Mutating a minibinder against a TfoX/Sxy family protein

The target is a TfoX/Sxy family protein from Luteimonas, possibly a single domain of it. Its site spans strands and loops with helices alongside, and mixes aromatic and charged side chains.

Target sequence: MRTNDNEFLRFVFEQLSALPDLSAADFFGGTGIKAGTAMFAMIMDGTLYFATDEASRQEYVAFGSRRFSYRTKSRLVETKFFEVPAEVLDDRERLAEFAKCAIAVVQATSHARTRGRRKQEG

The starting design, a helical minibinder of 91 residues: LTEAQRQAQARHMEDFLKAARRVEGASAAEFRRAFREQLQRSRPGAAAYPPLRAEIERYLEFVRNSSDEQVQALFRELHRDPLLMIEPGNQ

Predicted starting complex, target first:
């Protein structure tokens, strides 16, 4: 059965309507969702994922959400992106809270990696 | 996703990150060349995953039609986004 991925993306954006300056772009076969330049969410195979850190991840795990991961030739790469629980997705206020946390996570991570990467990249 | 589609996606992510390492400290023109070469190398394997193949074709067109600065900016943005995705211990 072929699904309408544009329809799910539109639904996700409607649910996130309280947040300003959101955009979507292609991301390795799925869709990345950005706040400004920070990609805090993605849609892969019809599932919405948000970025997490060690603290925020625990609530996702409590909901039973799965981590997005993929396998390369020699290792499993586990990402920091976790499935947004369906009950959160359907509740705009809860979704906005989860999204703001995810935005903060990726903004903090981006700043830290930019500083360290600048030194390492030389 | 099927297993073949997952592998195509994973190979493209891995190949992109390898290209990013090669261009550390490089000029904007070198970013364009590395990005085009990586996209062209990834294109055949992406046949297993049509949305990924279409994405690669759009990026190749962008690379052809944009300034060196625009290509470098997109490359750096895509490079940052995969790093934000990956757990630090898996890099």

Every structure and binding outcome here comes from computation, not experiment. Each candidate is compared with the parent sequence, meaning the best design so far. All mutations are in the binder.

Candidate 1. What follows from Q to F at position 9 and Y to F at position 59? Prediction: Predicted affinity decreases sharply. Binder Q9, in the first helix, hydrogen-bonds to the backbone of target F28, and Y59, in the third, to that of target D26. Phenylalanine's side chain can form neither bond, which may be why the candidate finds no reliable pose.

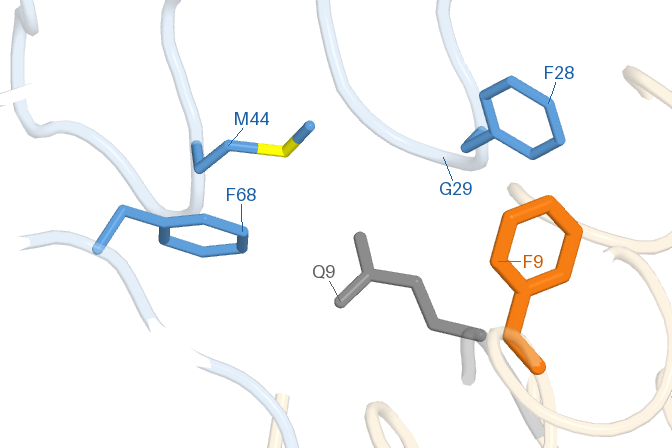
Q to F at position 9, overlaid on the parent's pose near target F28 and G29, with the old side chain gray, the new one orange and target residues blue. Dashes in these pictures mark polar contacts in a single prediction; a bond that most other predictions lack is treated as absent in the text.

Candidate 2. What about M to L at position 13, E to R at position 55 and L to E at position 83? Prediction: The predicted effect is strongly negative. In the parent, M13 rests against target F28 and Y70, E55 hydrogen-bonds to the backbone of target F28 and G29, and L83 grazes target R113. The candidate's placement is uncertain, and no mutation can be singled out.

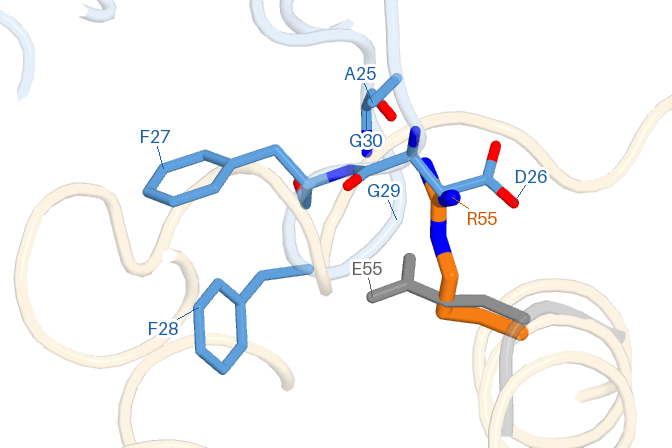
E to R at position 55, overlaid on the parent's pose beside target D26, F28 and G29.

Candidate 3. How do A to L at position 10 and M to L at position 13 fare? Prediction: They are predicted to destabilize the complex greatly. Both first-helix residues lie against target Y70 in the parent, and no dependable pose remains. Branched leucines may fit this aromatic surface less well than a small alanine and a flexible methionine.

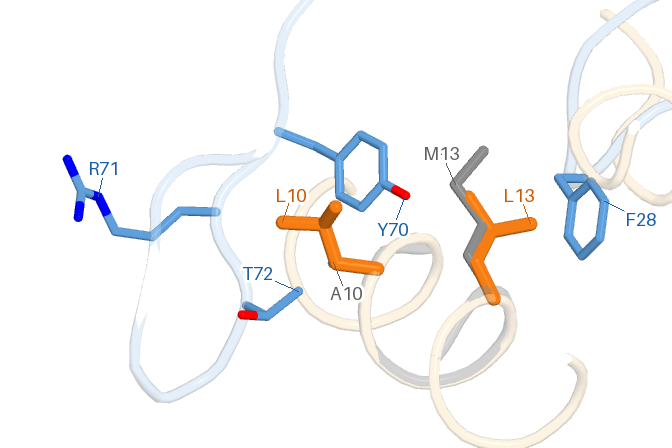
A to L at position 10 and M to L at position 13, overlaid on the parent's pose near target F28 and Y70.

Candidate 4. What comes of Y to K at position 59 with H to F at position 79? Prediction: The pair is predicted to boost binding. Binder K59 gives up the tyrosine's hydrogen bond and only brushes target D26, while F79, in the fourth helix, meets target F28, where histidine had no lasting contact. Binder E24 also gains a salt bridge to target R113. Added aromatic packing may help, though neither mutation is tested alone. Both enter the parent sequence.

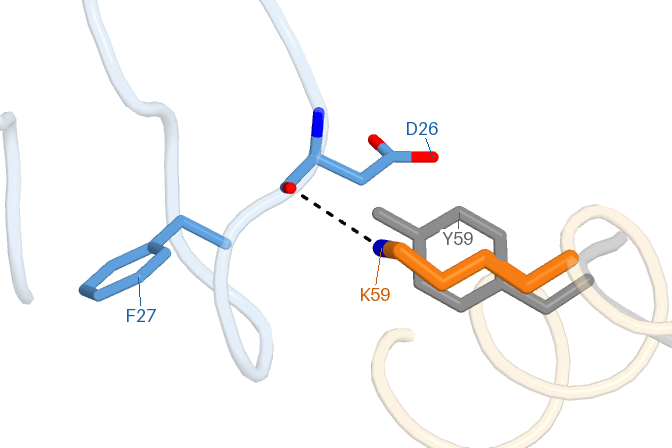
Y to K at position 59, beside target D26 and F27.

Candidate 5. What happens with E to R at position 14, L to A at position 78 and R to P at position 80? Prediction: Predicted affinity decreases steeply. Binder R14 still touches target T72, A78 makes only glancing contacts, as leucine did, and P80 settles against target F27. Binder E77 loses its salt bridge to target K34. Proline may distort the fourth helix, but the other mutations could matter as much.

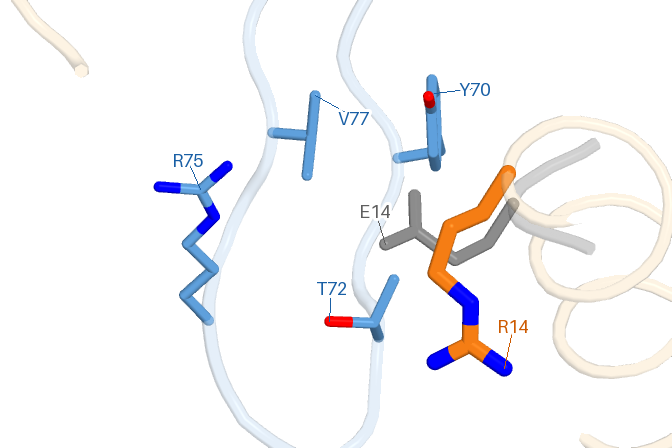
E to R at position 14, near target Y70, T72 and R75.

Candidate 6. How does the binder respond to Q to G at position 9 and L to Y at position 17? Prediction: These are predicted to diminish binding severely. Glycine has no side chain to bond with the backbone of target F28 and tends to loosen helices. Tyrosine adds bulk where L17 only skims target Y70. Either could account for the lack of a credible pose.

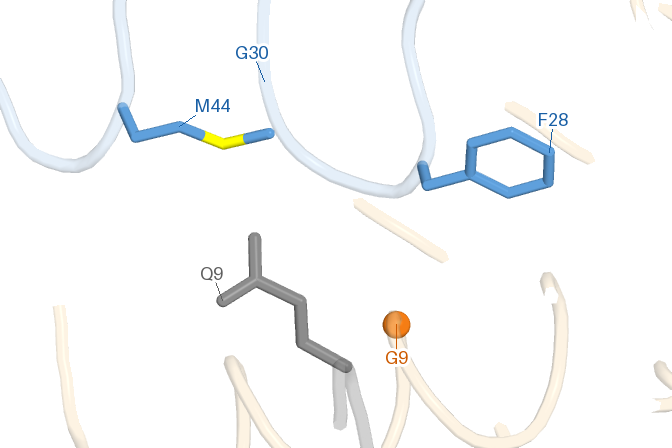
Q to G at position 9, near target F28, G30 and M44.

Candidate 7. What about M to Q at position 13 and E to D at position 87? Prediction: A large negative effect is predicted. Binder M13 now nestles against target F28, F68 and Y70, a greasy setting for a polar amide. E87, in the binder's tail, forms salt bridges with target R57 and R67, which a shorter acid might not reach. With no trustworthy pose, these reasons remain guesses.

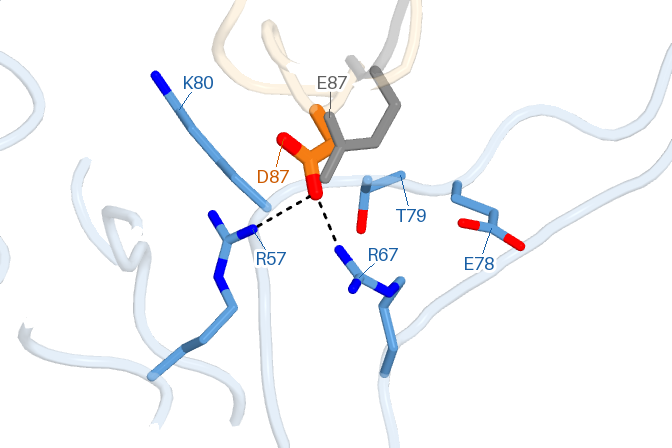
E to D at position 87, near target R57, R67 and K80.

Candidate 8. What does E to R at position 55 do alone? Prediction: It is predicted to destabilize the complex greatly. The parent's glutamate, in the third helix, lies along target D26, F27 and F28 and hydrogen-bonds to the backbone of F28 and G29. Arginine leaves no settled pose, probably because its longer side chain donates hydrogen bonds and cannot accept them from backbone NH groups.

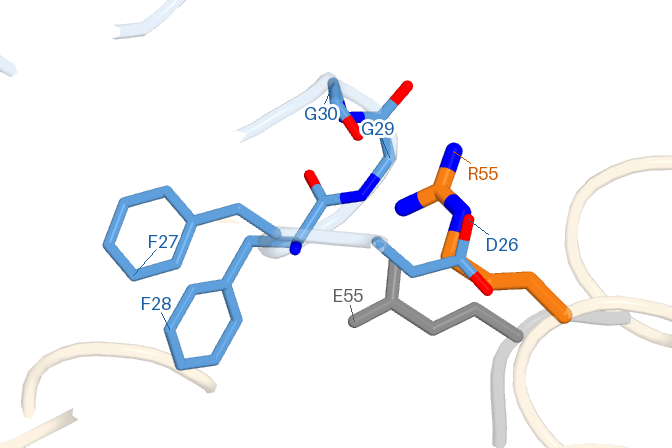
E to R at position 55, overlaid on the parent's pose along target D26 through G30.

Candidate 9. And E to K at position 14? Prediction: Predicted affinity decreases sharply. Binder E14 leans on target T72, whereas the lysine variant cannot be placed with confidence. That target stretch carries R71, K73 and R75, so charge repulsion is plausible, and would also fit the arginine in candidate 5.

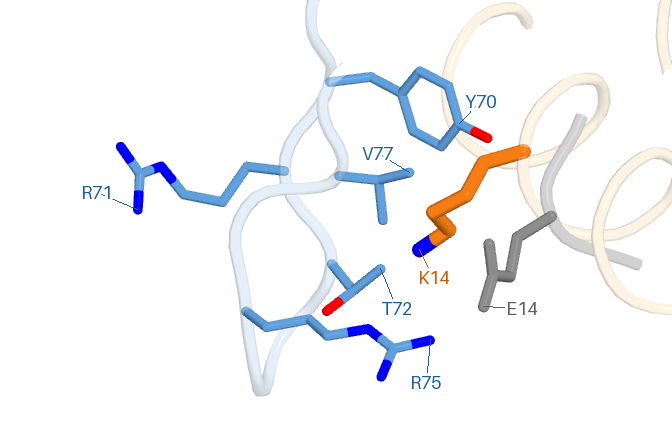
E to K at position 14, near target R71, T72 and R75.

Candidate 10. What is the effect of R to Y at position 80? Prediction: Predicted affinity is about unchanged. Binder R80 only grazes target R113 and tyrosine makes no persistent contact, so little seems to be lost or gained. The parent sequence stays.

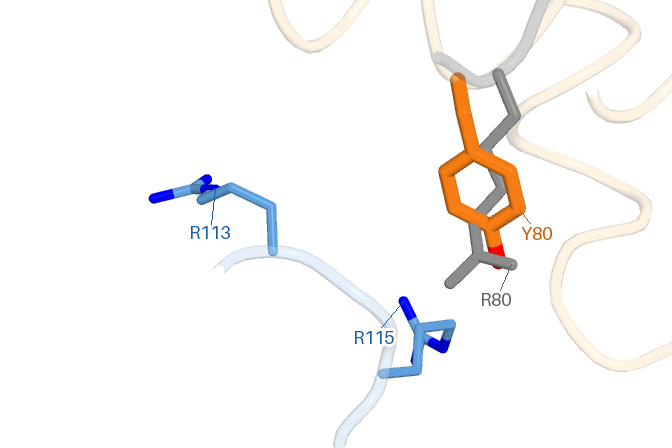
R to Y at position 80, near target R113 and R115.

Candidate 11. What follows from A to R at position 10, E to S at position 77 and E to Y at position 87? Prediction: The predicted effect is heavily negative. A long, charged side chain replaces the alanine against target Y70, and the acids that pair with target K34 (binder E77) and with R57 and R67 (binder E87) are gone. No convincing pose emerges, and the causes cannot be separated.

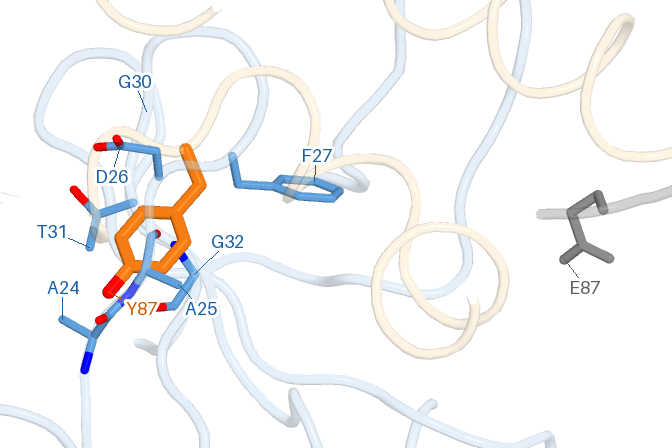
E to Y at position 87, overlaid on the parent's pose, with target D26, F27 and G30 among the residues drawn.

Candidate 12. How do M to N at position 13 and L to F at position 52 fare? Prediction: They are predicted to diminish binding greatly. Short, polar asparagine seems ill suited to methionine's place among target F28, F68 and Y70. Phenylalanine may crowd target F28 and G29, where binder L52 sits. The candidate's pose is unresolved.

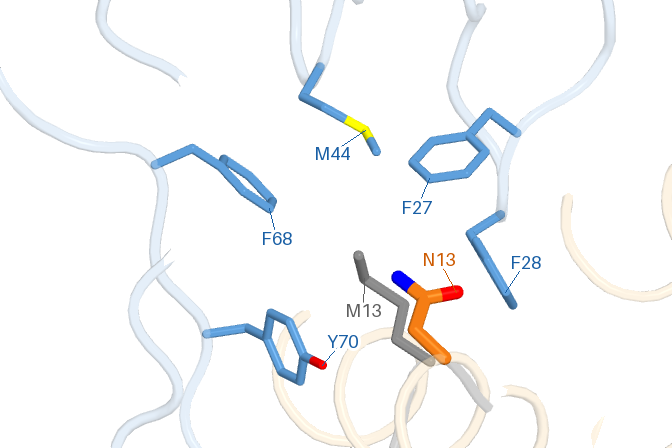
M to N at position 13, overlaid on the parent's pose near target F28, F68 and Y70.

Candidate 13. What does P to F at position 82 do? Prediction: It is predicted to stabilize the complex strongly. In the fourth helix, proline contacts target F27 and M39, while phenylalanine reaches target F28 and Y70. Binder D81 and M85 pick up contact with F27, and D81 pairs with target K34, although binder E24 loses its bridge to target R113. The ring probably fills out the aromatic cluster, and removing proline may ease the helix. F82 joins the parent sequence.

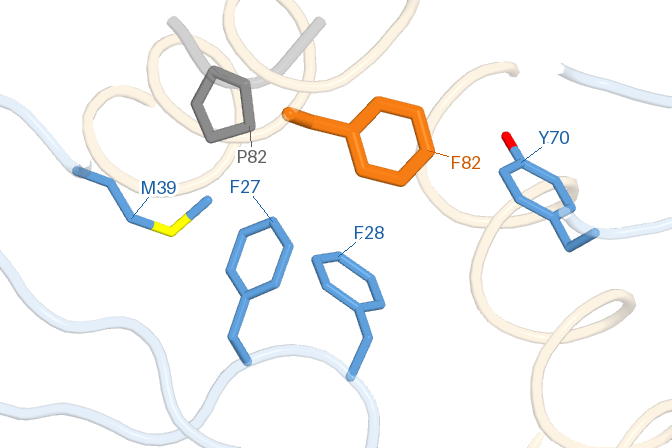
P to F at position 82, among target F27, F28, M39 and Y70.

Candidate 14. What comes of A to D at position 10, E to K at position 24 and E to Q at position 55? Prediction: Predicted affinity decreases markedly. Aspartate puts a charge where alanine meets target Y70, while loop residue E24 has no steady partner to lose. Glutamine removes the like-charge approach of E55 to target D26, but may hold the backbone of target F28 and G29 less well. No reliable pose is available to tell these apart.

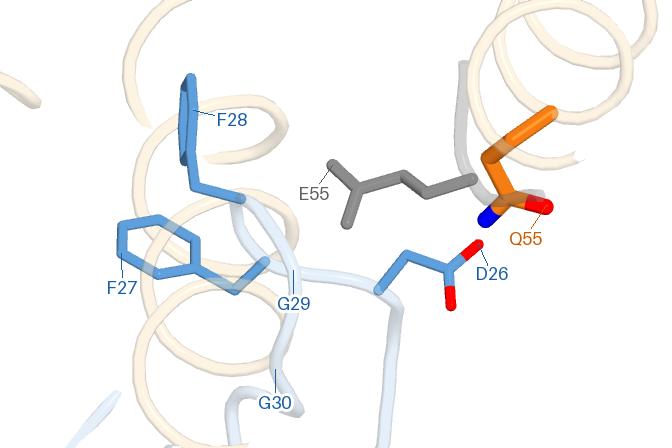
E to Q at position 55, overlaid on the parent's pose beside target D26, F28 and G29.

Candidate 15. What about F to Y at position 79? Prediction: The predicted effect is roughly neutral. In the current parent, F79 no longer keeps contact with the target, and neither does tyrosine, so the added hydroxyl appears to matter little. F79 is retained.

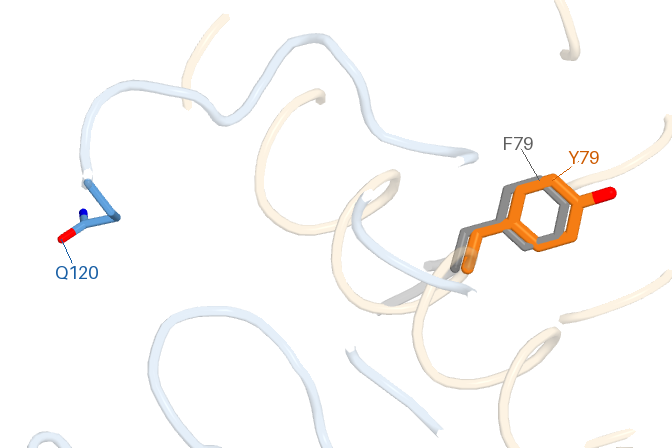
F to Y at position 79, with target Q120.

Candidate 16. What happens with Y to N at position 49, L to D at position 83 and E to G at position 87? Prediction: Predicted affinity holds about level. Binder loop position 49 loses its hydrogen bond and packing with target G29, and position 87 its salt bridges to target R57 and R67. D83, however, gains a salt bridge and a backbone hydrogen bond to target R113, which may offset the losses. None of these mutations is kept.

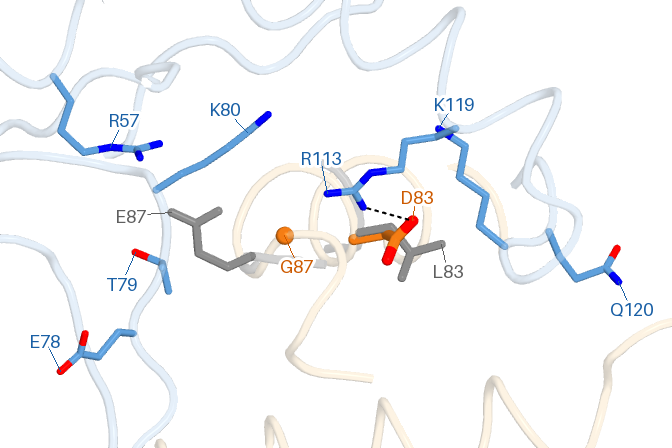
E to G at position 87 and L to D at position 83, with target R57, K80 and R113.

Candidate 17. What follows from F to Q at position 31, Q to L at position 38 and A to S at position 47? Prediction: The predicted effect is positive. All lie in the binder's second helix, without lasting target contact before or after, so the contacts do not explain the gain. All three are carried forward.

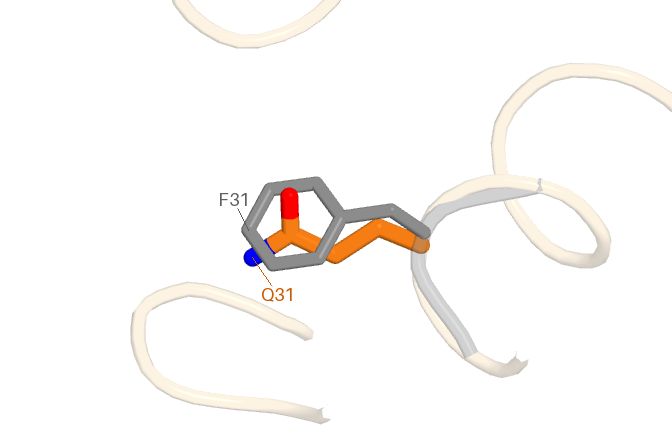
F to Q at position 31, with no target residue close enough to draw.

Candidate 18. How do E to D at position 55, D to L at position 81 and I to M at position 86 fare? Prediction: They are predicted to destabilize the complex substantially. The shorter D55 keeps its hydrogen bond to target F28 but loses the one to G29. L81 still touches target F27 and M39 but cannot pair with K34, and M86 only brushes target V77, where isoleucine packed. The binder shifts, and its F82 leaves target F28 and Y70, so lost polar anchors may have unseated the aromatic contacts.

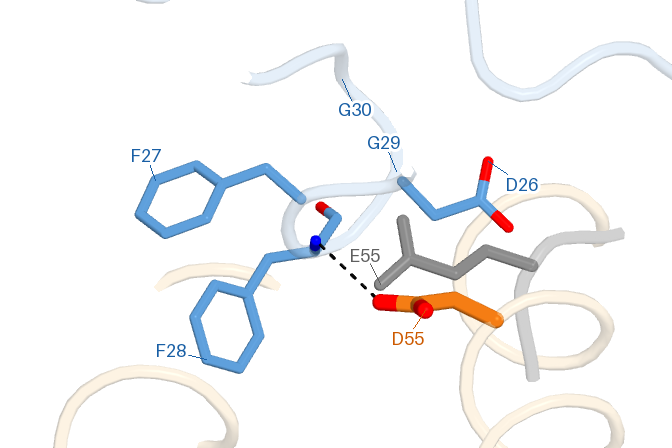
E to D at position 55, beside target D26, F28 and G29.

The best design overall is candidate 17, predicted to bind far better than the start, with a confidently modelled interface. It differs from the start by Q31, L38, S47, K59, F79 and F82.

Final sequence: LTEAQRQAQARHMEDFLKAARRVEGASAAEQRRAFRELLQRSRPGASAYPPLRAEIERKLEFVRNSSDEQVQALFRELFRDFLLMIEPGNQ

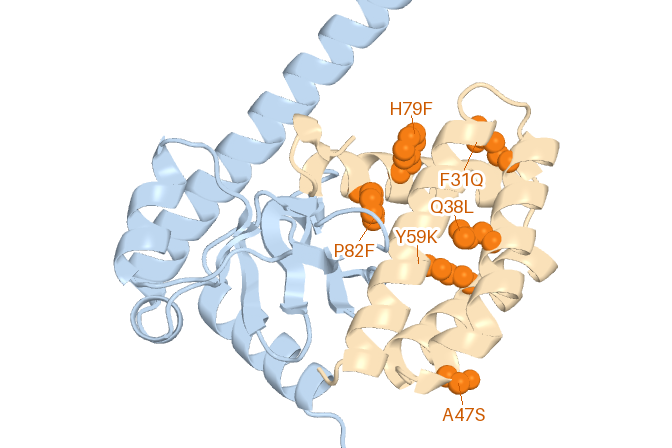
The whole final complex, with the target pale blue, the binder pale orange and the side chains that differ from the start as orange spheres.

What does this target want from a binder? The predictions favor hydrophobic cover for target F27, F28, F68 and Y70. Phenylalanine at binder position 82 is the clearest gain, alongside M13, a small A10, L52 and M85. Every candidate that replaces A10 or M13 fares much worse, though always with other mutations present.

Around that core, the predictions favor glutamate at binder position 55 to hold the backbone of target F28 and G29, and probably glutamine at position 9. Acids at positions 77 and 81 suit target K34. E87 pairs with target R57 and R67, but appears dispensable in a candidate where D83 engages target R113. Positions 79 and 80 each accept tyrosine with little predicted change.

The predictions argue most directly against a positive charge at binder position 14 or 55, and more tentatively against polar side chains at position 13 or a shortened acid at position 55.